The target is desulfoferrodoxin, a non-heme iron protein that reduces superoxide.

Target sequence: MTQLREVYYCEKCGNVVEVLNEGAPALVCCGVPMEKLEAKTEDASTEKHVPFVQEVEGGVLVKVGQNQAHPMLENHYIKFIEVVRKDKVYRLELKPNDMPEGFFPVKKEDIIEVREWCNLHGFWKS

The binder is a 124-residue nanobody with this starting sequence: QVQLQESGGGLVQTGGSLRLSCKASGRTSSIKVMAWSRQAPGKQREFVASIVLVDDFTYYSGSVKGRFTVSRDNAKETVYLQMNDLKPEDSAVYYCAARPRSLIGDSSEAYPYWGRGTQVTVSS

Structure prediction before any mutation:
């Protein structure tokens, strides 16, 4: 059984999908069941992936990471940041040379999850 | 079509060190991540550490962080697990695993290739 906002990955082709409507017990891509991704919550190296959430006027500023910016290179960058709340997902799509950060017009208390995707190192949340 | 062979297991006293090796052979150019997992008798297999081969990015389980180090040689076909300050609870069969995608997964279903394992026994 899938749940709303779950992220799935195909090990064969690299497709990443987000569940917008929960349903079937398995998602299949390239003839095999897709892997449900569990976001990592702890940085294990000098490169920072765990998003940092800072309350600011009118919402939050999300940085990847707090004191040291993640690389934003053509072959290695944060592809998107999501702020998940009960009734909305805000997604900021980033490109190489962007800052690995973004403002979201949401109260910190209403946030269920803040998560980001690194094109090389996968899925991370605060 | 990828073969993984662990070596370097053995008996070591508490506080000691041991270095495991995992050699990959076959279609190794398709491998993007290599990992170590372990399984003690009566317990589920648990993630230990991983390395992303393109840039040597490493990730560790909380139980081994600061004590274990994963690394590899320049040929990118052998991965090492340096285990320091070993404890009796580190006793397990250690498995090497590999996958063709760069995403780090700690679930055994994330890895299509596995070695046969090498026994590590830490005596008190």
């Amino acid at each position: 059984m899938t749940q709303l906002r779950e992220v799935y990955y195909c090990e064969k082709c690299g497709n990443v999908v987000e569940v917008l409507n929960e349903g079937a017990p398995a998602l299949v891509c390239c003839g095999v069941p897709m892997e449900k991704l569990e976001a990592k919550t702890e940085d294990a190296s000098t490169e920072k992936h765990v998003p940092f959430v800072q309350e600011v006027e009118g919402g939050v500023l999300v940085k990847v990471g707090q004191n040291q910016a993640h690389p934003m290179l053509e072959n290695h960058y944060i592809k998107f940041i999501e702020v998940v709340r009960k009734d909305k997902v805000y997604r900021l799509e980033l490109k190489p040379n962007d800052m690995p950060e973004g403002f979201f017009p949401v109260k910190k208390e209403d946030i269920i999850e803040v998560r980001e995707w690194c094109n090389l190192h996968g899925f991370w949340k605060s | 079509q990828v073969q993984l062979q662990e070596s370097g297991g053995g008996l070591v006293q508490t506080g000691g060190s041991l270095r495991l090796s995992c050699k990959a052979s076959g279609r190794t150019s398709s491998i993007k991540v290599m990992a170590w997992s372990r399984q003690a008798p009566g317990k589920q297999r648990e993630f230990v550490a991983s390395i992303v081969l393109v840039d040597d990015f490493t990730y560790y389980s909380g139980s081994v962080k600061g004590r274990f180090t994963v690394s590899r040689d320049n040929a990118k076909e052998t991965v090492y697990l340096q285990m320091n300050d070993l404890k009796p609870e580190d006793s397990a069969v250690y498995y090497c695993a590999a996958r063709p995608r760069s995403l780090i997964g700690d679930s055994s279903e994330a890895y299509p290739y596995w070695g046969r394992g090498t026994q590590v026994t830490v005596s008190s």

The site on the target combines strand residues, including Y9, W117, H121, G122 and W124, with loop residues, including E11, K12, E35, K40, E47, H49 and L120. Numbering is sequential along each chain and follows no antibody scheme.

All structures and outcomes here are computed predictions, untested by experiment. Each mutant makes substitutions in the incumbent, the best binder so far. The first incumbent is the starting nanobody, which cannot be placed reliably on the target.

## Mutant 1

Problem: Binder D55 in CDR2 and R101 in CDR3 have no assignable contacts. Is predicted binding diminished in the D55I/R101M variant?

Solution: Yes, it is predicted to be diminished. Two charges give way to hydrophobic side chains, but the binder's placement stays uncertain, so contacts cannot explain the loss.

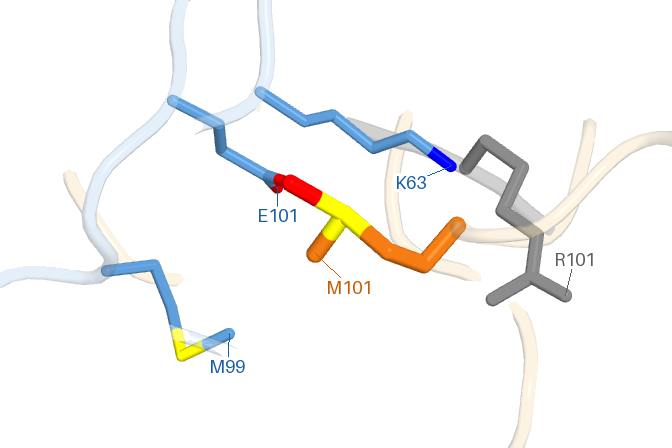
R101M near target K63, M99 and E101, with the old binder laid onto the new pose, the old side chain gray, the new one orange and target residues blue. Here and below, any dashes link polar atoms that lie close in one sampled model; the text goes by what most predictions agree on, which may be fewer bonds.

## Mutant 2

Problem: Binder F57, in CDR2, has no established partner. Can you tell me whether F57H improves or worsens predicted binding?

Solution: It worsens predicted binding, and no dependable pose emerges. Histidine is smaller and more polar than phenylalanine, so this position may prefer a hydrophobic ring.

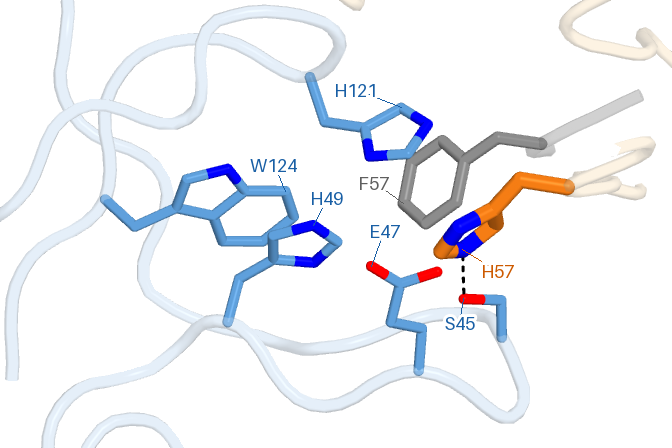
F57H with target E47, H49, H121 and W124.

## Mutant 3

Problem: The partners of binder D55 in CDR2 and D106 in CDR3 are unknown. Does D55L/D106W weaken or strengthen modelled binding?

Solution: It weakens modelled binding. Trading two acids for nonpolar bulk leaves the pose unsettled, and the effects of the two substitutions cannot be separated.

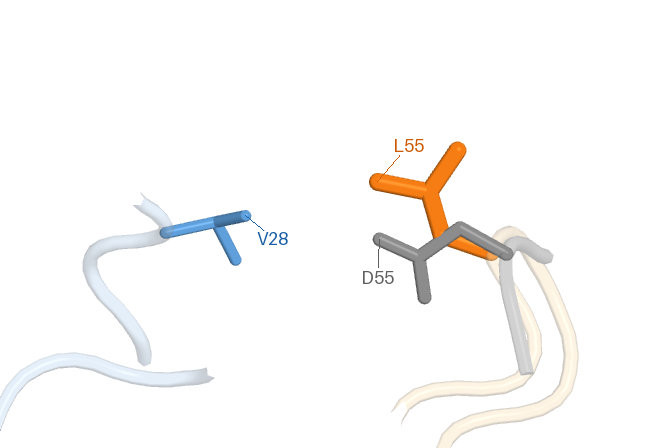
D55L near target V28, with the old binder laid onto the new pose.

## Mutant 4

Problem: Binder R101 gives CDR3 a long, positive side chain with no defined contacts. How would R101Y change the interaction with the target?

Solution: It is predicted to weaken it. This isolates position 101, but without a trustworthy pose, either the lost charge or the rigid ring could be responsible.

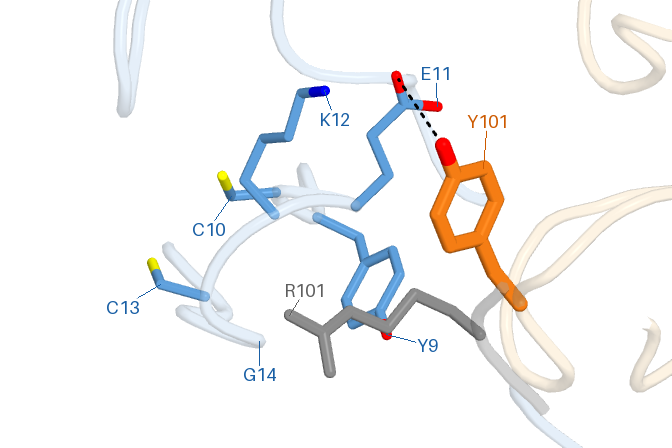
R101Y with target Y9, E11, K12 and C13.

## Mutant 5

Problem: Binder Y59 in CDR2 and R101 in CDR3 lack known partners. Does Y59R/R101M compromise predicted binding relative to the incumbent?

Solution: Yes, it compromises predicted binding. The pair removes an aromatic ring and shifts a positive charge between loops. Placement remains doubtful, and so does the cause.

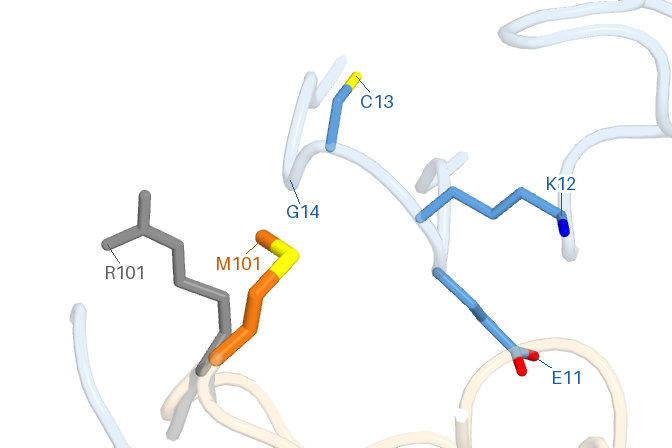
R101M near target E11, K12, C13 and G14, with the old binder laid onto the new pose.

## Mutant 6

Problem: No contacts can be assigned to binder R99 or S102, both in CDR3. Does R99K/S102K render the nanobody less effective at binding in the prediction?

Solution: Yes, it is predicted to be less effective. Lysine keeps the charge at 99 and adds both charge and length at 102, but no reliable interface shows which matters.

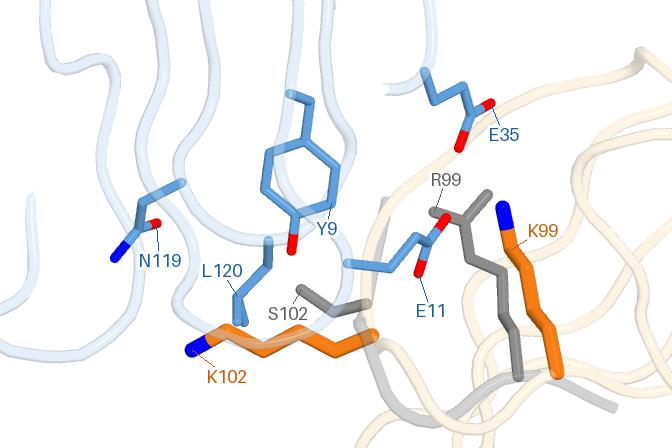
R99K/S102K with target Y9, E11, E35, N119 and L120.

## Mutant 7

Problem: Binder D55 puts an acid in CDR2, with partners undetermined. Is computed binding diminished in the D55S variant?

Solution: Yes, computed binding is diminished, and the pose stays unresolved. Serine is polar but shorter and neutral, which suggests that aspartate's reach or charge is useful.

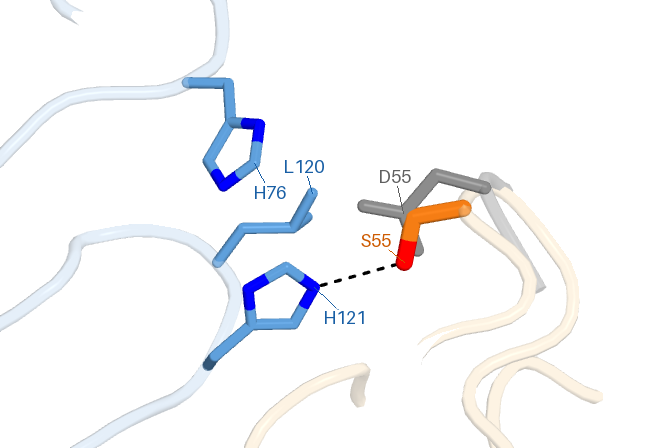
D55S with target H76, L120 and H121.

## Mutant 8

Problem: Binder R101 and L103 lie in CDR3 without defined contacts. Can you tell me whether R101E/L103M improves or worsens predicted binding?

Solution: It worsens predicted binding. A charge reversal accompanies a more flexible hydrophobic side chain, and with no settled pose, neither can be singled out.

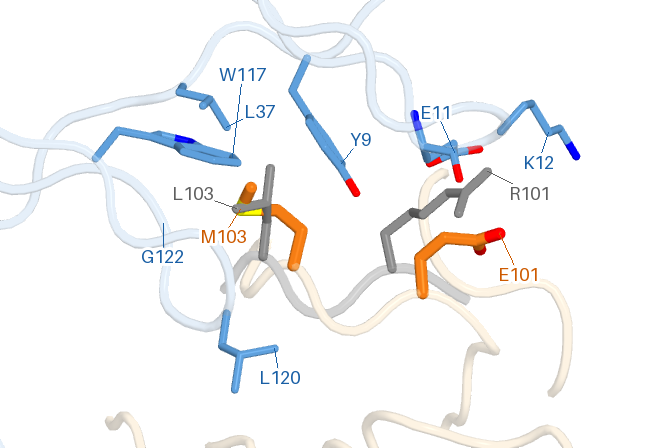
R101E/L103M with target Y9, E11, K12, W117 and G122.

## Mutant 9

Problem: Binder Y59 in CDR2 and G105 in CDR3 have no established partners. How would Y59I/G105E change the interaction with the target?

Solution: It would be expected to weaken it. One loop loses a ring while the other trades a flexible glycine for an acid. The uncertain pose offers no explanation.

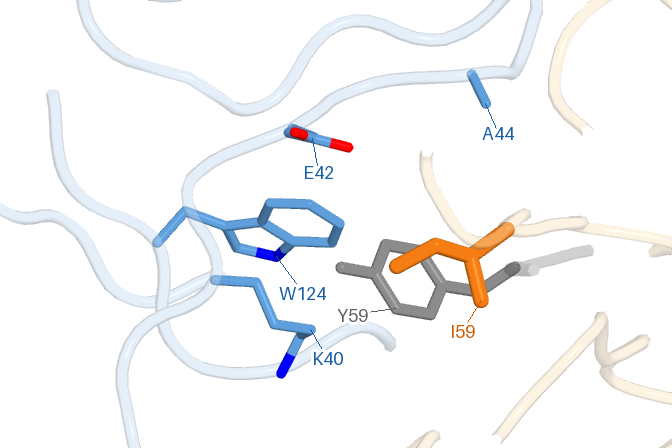
Y59I with target K40, E42, A44 and W124.

## Mutant 10

Problem: The contacts of binder D55 in CDR2 and R101 in CDR3 are undefined. Does D55Q/R101L weaken or strengthen modelled binding?

Solution: It weakens modelled binding, again without a reliable placement. Both charges are removed. The result fits a preference for aspartate at 55, though R101L may also contribute.

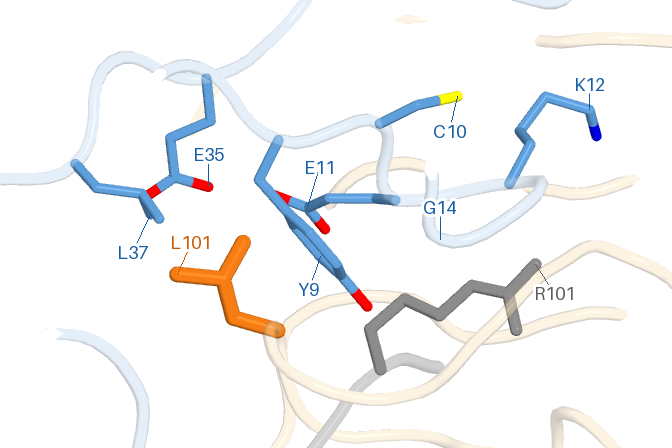
R101L with target Y9, E11, K12, E35 and L37.

## Mutant 11

Problem: Binder L103, in CDR3, has no assignable contacts in the starting nanobody. Does L103I compromise predicted binding relative to this incumbent?

Solution: No, it is a predicted improvement, and L103I is carried forward. The binder now takes a definite pose, with I103 resting against target Y9, W117 and G122.

Leucine and isoleucine are isomers, so the likely explanation is shape. Isoleucine branches next to the backbone, which favors an extended chain and may fit this aromatic patch on the target's strands more closely.

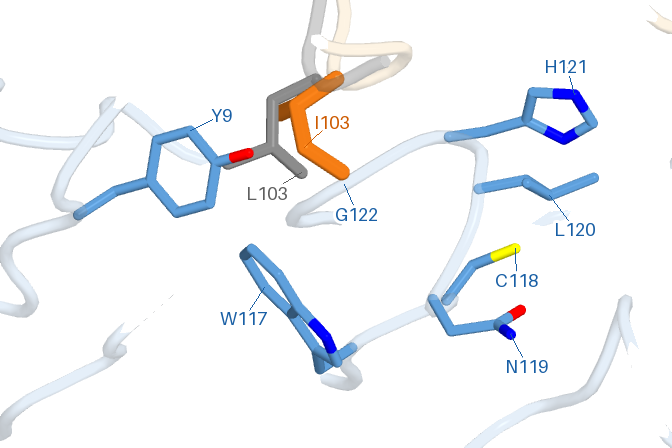
L103I with target Y9, W117, L120, H121 and G122.

## Mutant 12

Problem: In CDR3, binder R101 lies against target Y9, E11 and C13 and hydrogen-bonds to the backbone of E11, K12 and C13. Binder G105 only grazes target E35. Does R101T/G105S render the nanobody less effective at binding in the prediction?

Solution: No, it is predicted to be more effective, and both substitutions join L103I in the incumbent. Binder T101 hydrogen-bonds to target Y9 and sits against Y9 and E11, while binder S105 hydrogen-bonds to target E35. Binder I104 gains a backbone-to-backbone hydrogen bond with target H121, although binder Y59 loses its bond to the backbone of target E42.

Two small hydroxyl side chains may let CDR3 settle closer to the target's strand, outweighing the lost arginine bonds. Neither is tested alone, so the credit belongs to the pair.

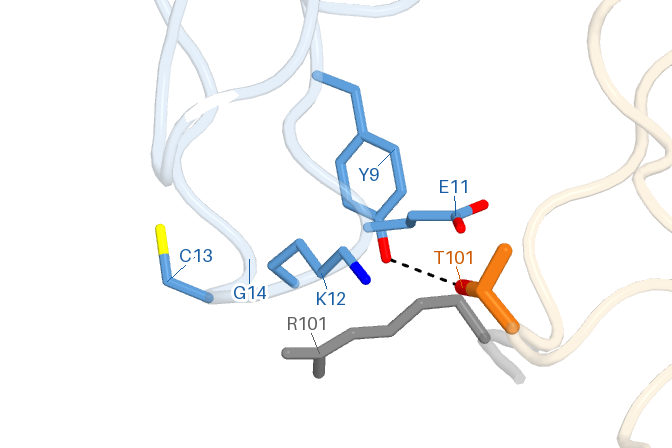
R101T with target Y9, E11, K12 and C13.

## Mutant 13

Problem: Binder I104, in CDR3, contacts target K40 and H121, and its backbone pairs with that of H121. Is predicted binding diminished in the I104V variant?

Solution: No, predicted binding is about the same, and the incumbent keeps I104. Binder V104 preserves those contacts and adds a hydrogen bond from its backbone to target K40, while binder T101 loses its packing against target E11. Valine is one carbon smaller but branches in the same place, which probably supports the same backbone arrangement.

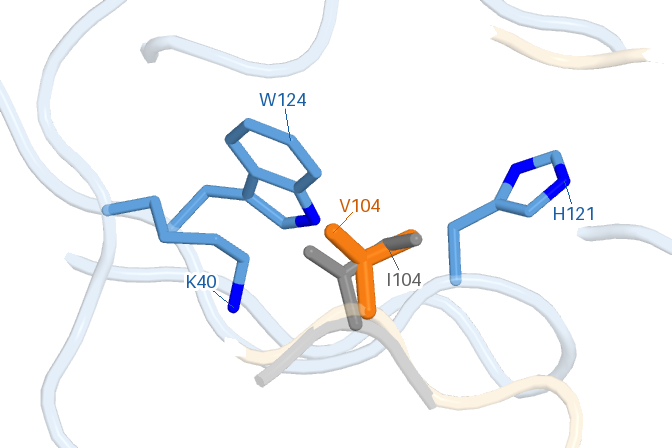
I104V with target K40, H121 and W124.

## Mutant 14

Problem: Binder T58, in CDR2, just brushes target A44, while binder I104 lies against target K40 and H121 and pairs with the H121 backbone. Can you tell me whether T58I/I104H improves or worsens modelled binding?

Solution: It greatly worsens modelled binding, and neither substitution is kept. Binder I58 makes only glancing contact with target A44 and S45. Binder H104 still touches target K40 and hydrogen-bonds to the backbone of H121, but the packing and backbone pairing with H121 are gone. Binder S102 also stops packing against target L120.

Since valine is tolerated at 104, a plausible inference is that histidine's polar ring disturbs a stretch suited to beta-branched hydrophobic residues. A cost from T58I cannot be excluded.

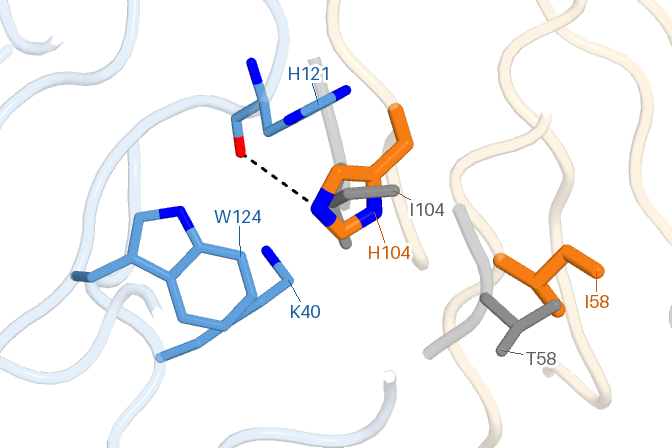
T58I/I104H with target K40, H121 and W124.

## Mutant 15

Problem: Binder S102, in CDR3, nestles against target L120 and hydrogen-bonds to its backbone. Does S102D weaken or strengthen predicted binding?

Solution: It sharply weakens predicted binding, so S102 stays. The mutant no longer has a dependable pose. Serine's hydroxyl can donate a hydrogen bond to a backbone carbonyl, whereas charged aspartate cannot. The substitution probably breaks that bond and pushes a larger, charged group into a close-fitting spot.

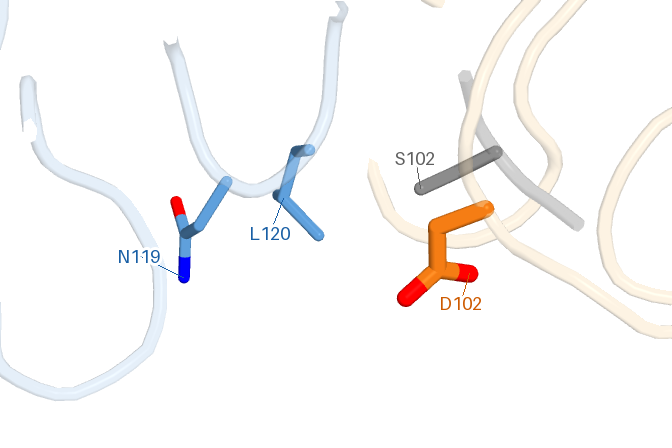
S102D with target N119 and L120.

## Mutant 16

Problem: In CDR3, binder I103 rests on target Y9, W117 and G122, while binder D106 has no lasting target contact. How would I103L/D106H change the interaction with the target?

Solution: It is predicted to weaken it severely, and the incumbent stands. The defined pose disappears. D106H may contribute, but I103L reverses the single substitution that established a pose in mutant 11, making the loss of isoleucine's shape the likelier cause.

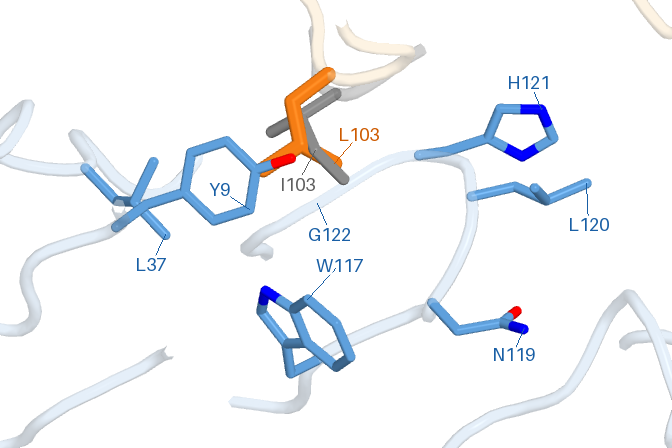
I103L with target Y9, L37, W117 and G122.

## Mutant 17

Problem: Neither binder V33 in CDR1 nor P112 in CDR3 touches the target consistently. Does V33T/P112R compromise computed binding relative to the incumbent?

Solution: No, computed binding improves, and both substitutions are kept. Binder T33 still has no steady partner on the target, while binder R112 forms a salt bridge with target E11, close to the like charge of K12. Binder I103 gains a backbone-to-backbone hydrogen bond with target L120, and binder V54 loses its packing against that residue.

The salt bridge and added backbone pairing plausibly outweigh the repulsion, although an indirect benefit from V33T remains possible.

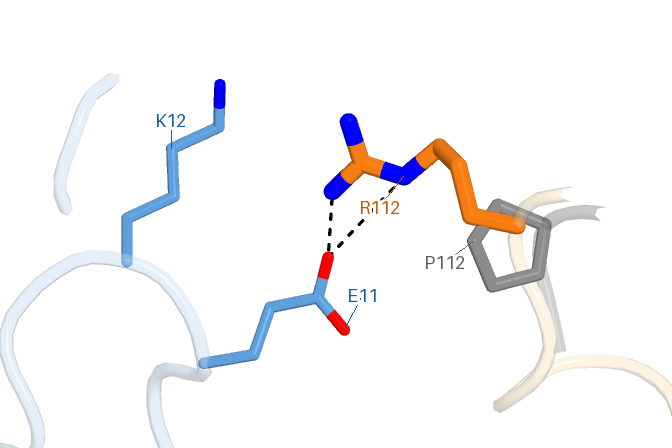
P112R with target E11 and K12.

## What this target wants from a binder

The best design is V33T/R101T/L103I/G105S/P112R, which has a confidently modelled interface and is predicted to bind far better than the start.

Final sequence: QVQLQESGGGLVQTGGSLRLSCKASGRTSSIKTMAWSRQAPGKQREFVASIVLVDDFTYYSGSVKGRFTVSRDNAKETVYLQMNDLKPEDSAVYYCAARPTSIISDSSEAYRYWGRGTQVTVSS

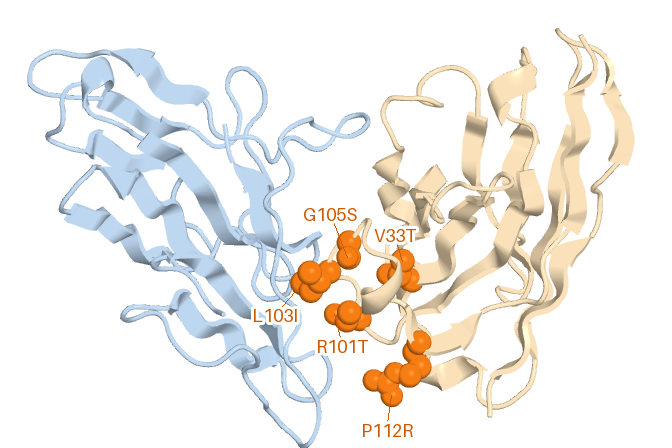
The whole final complex, with the target pale blue, the binder pale orange and side chains that differ from the start as orange spheres.

The predictions favor a CDR3 whose backbone pairs with target L120 and H121 through two beta-branched hydrophobic residues. Binder position 103 prefers isoleucine, set against target Y9, W117 and G122. Binder position 104 accepts isoleucine or valine against target K40 and H121.

Around this core, they favor small hydroxyl side chains: binder T101, S102 and S105 hydrogen-bond to target Y9, the L120 backbone and E35, respectively. Binder R99 and R112 add salt bridges to target E35 and E11. Of these five residues, only S102 is supported by a substitution made alone.

In CDR2, the predictions favor keeping binder D55, which hydrogen-bonds to target H121, and the ring of binder F57, which covers target E47, H49, H121 and W124. Binder Y59 adds packing against target K40, A44 and W124.

The clearest things to avoid are aspartate at binder position 102 and leucine at 103, along with serine at 55, histidine at 57, tyrosine at 101 and probably histidine at 104. Replacing pairs of charged residues with hydrophobic ones does not help the starting nanobody, and the predicted gains appear to come from precise shape and well-placed polar groups.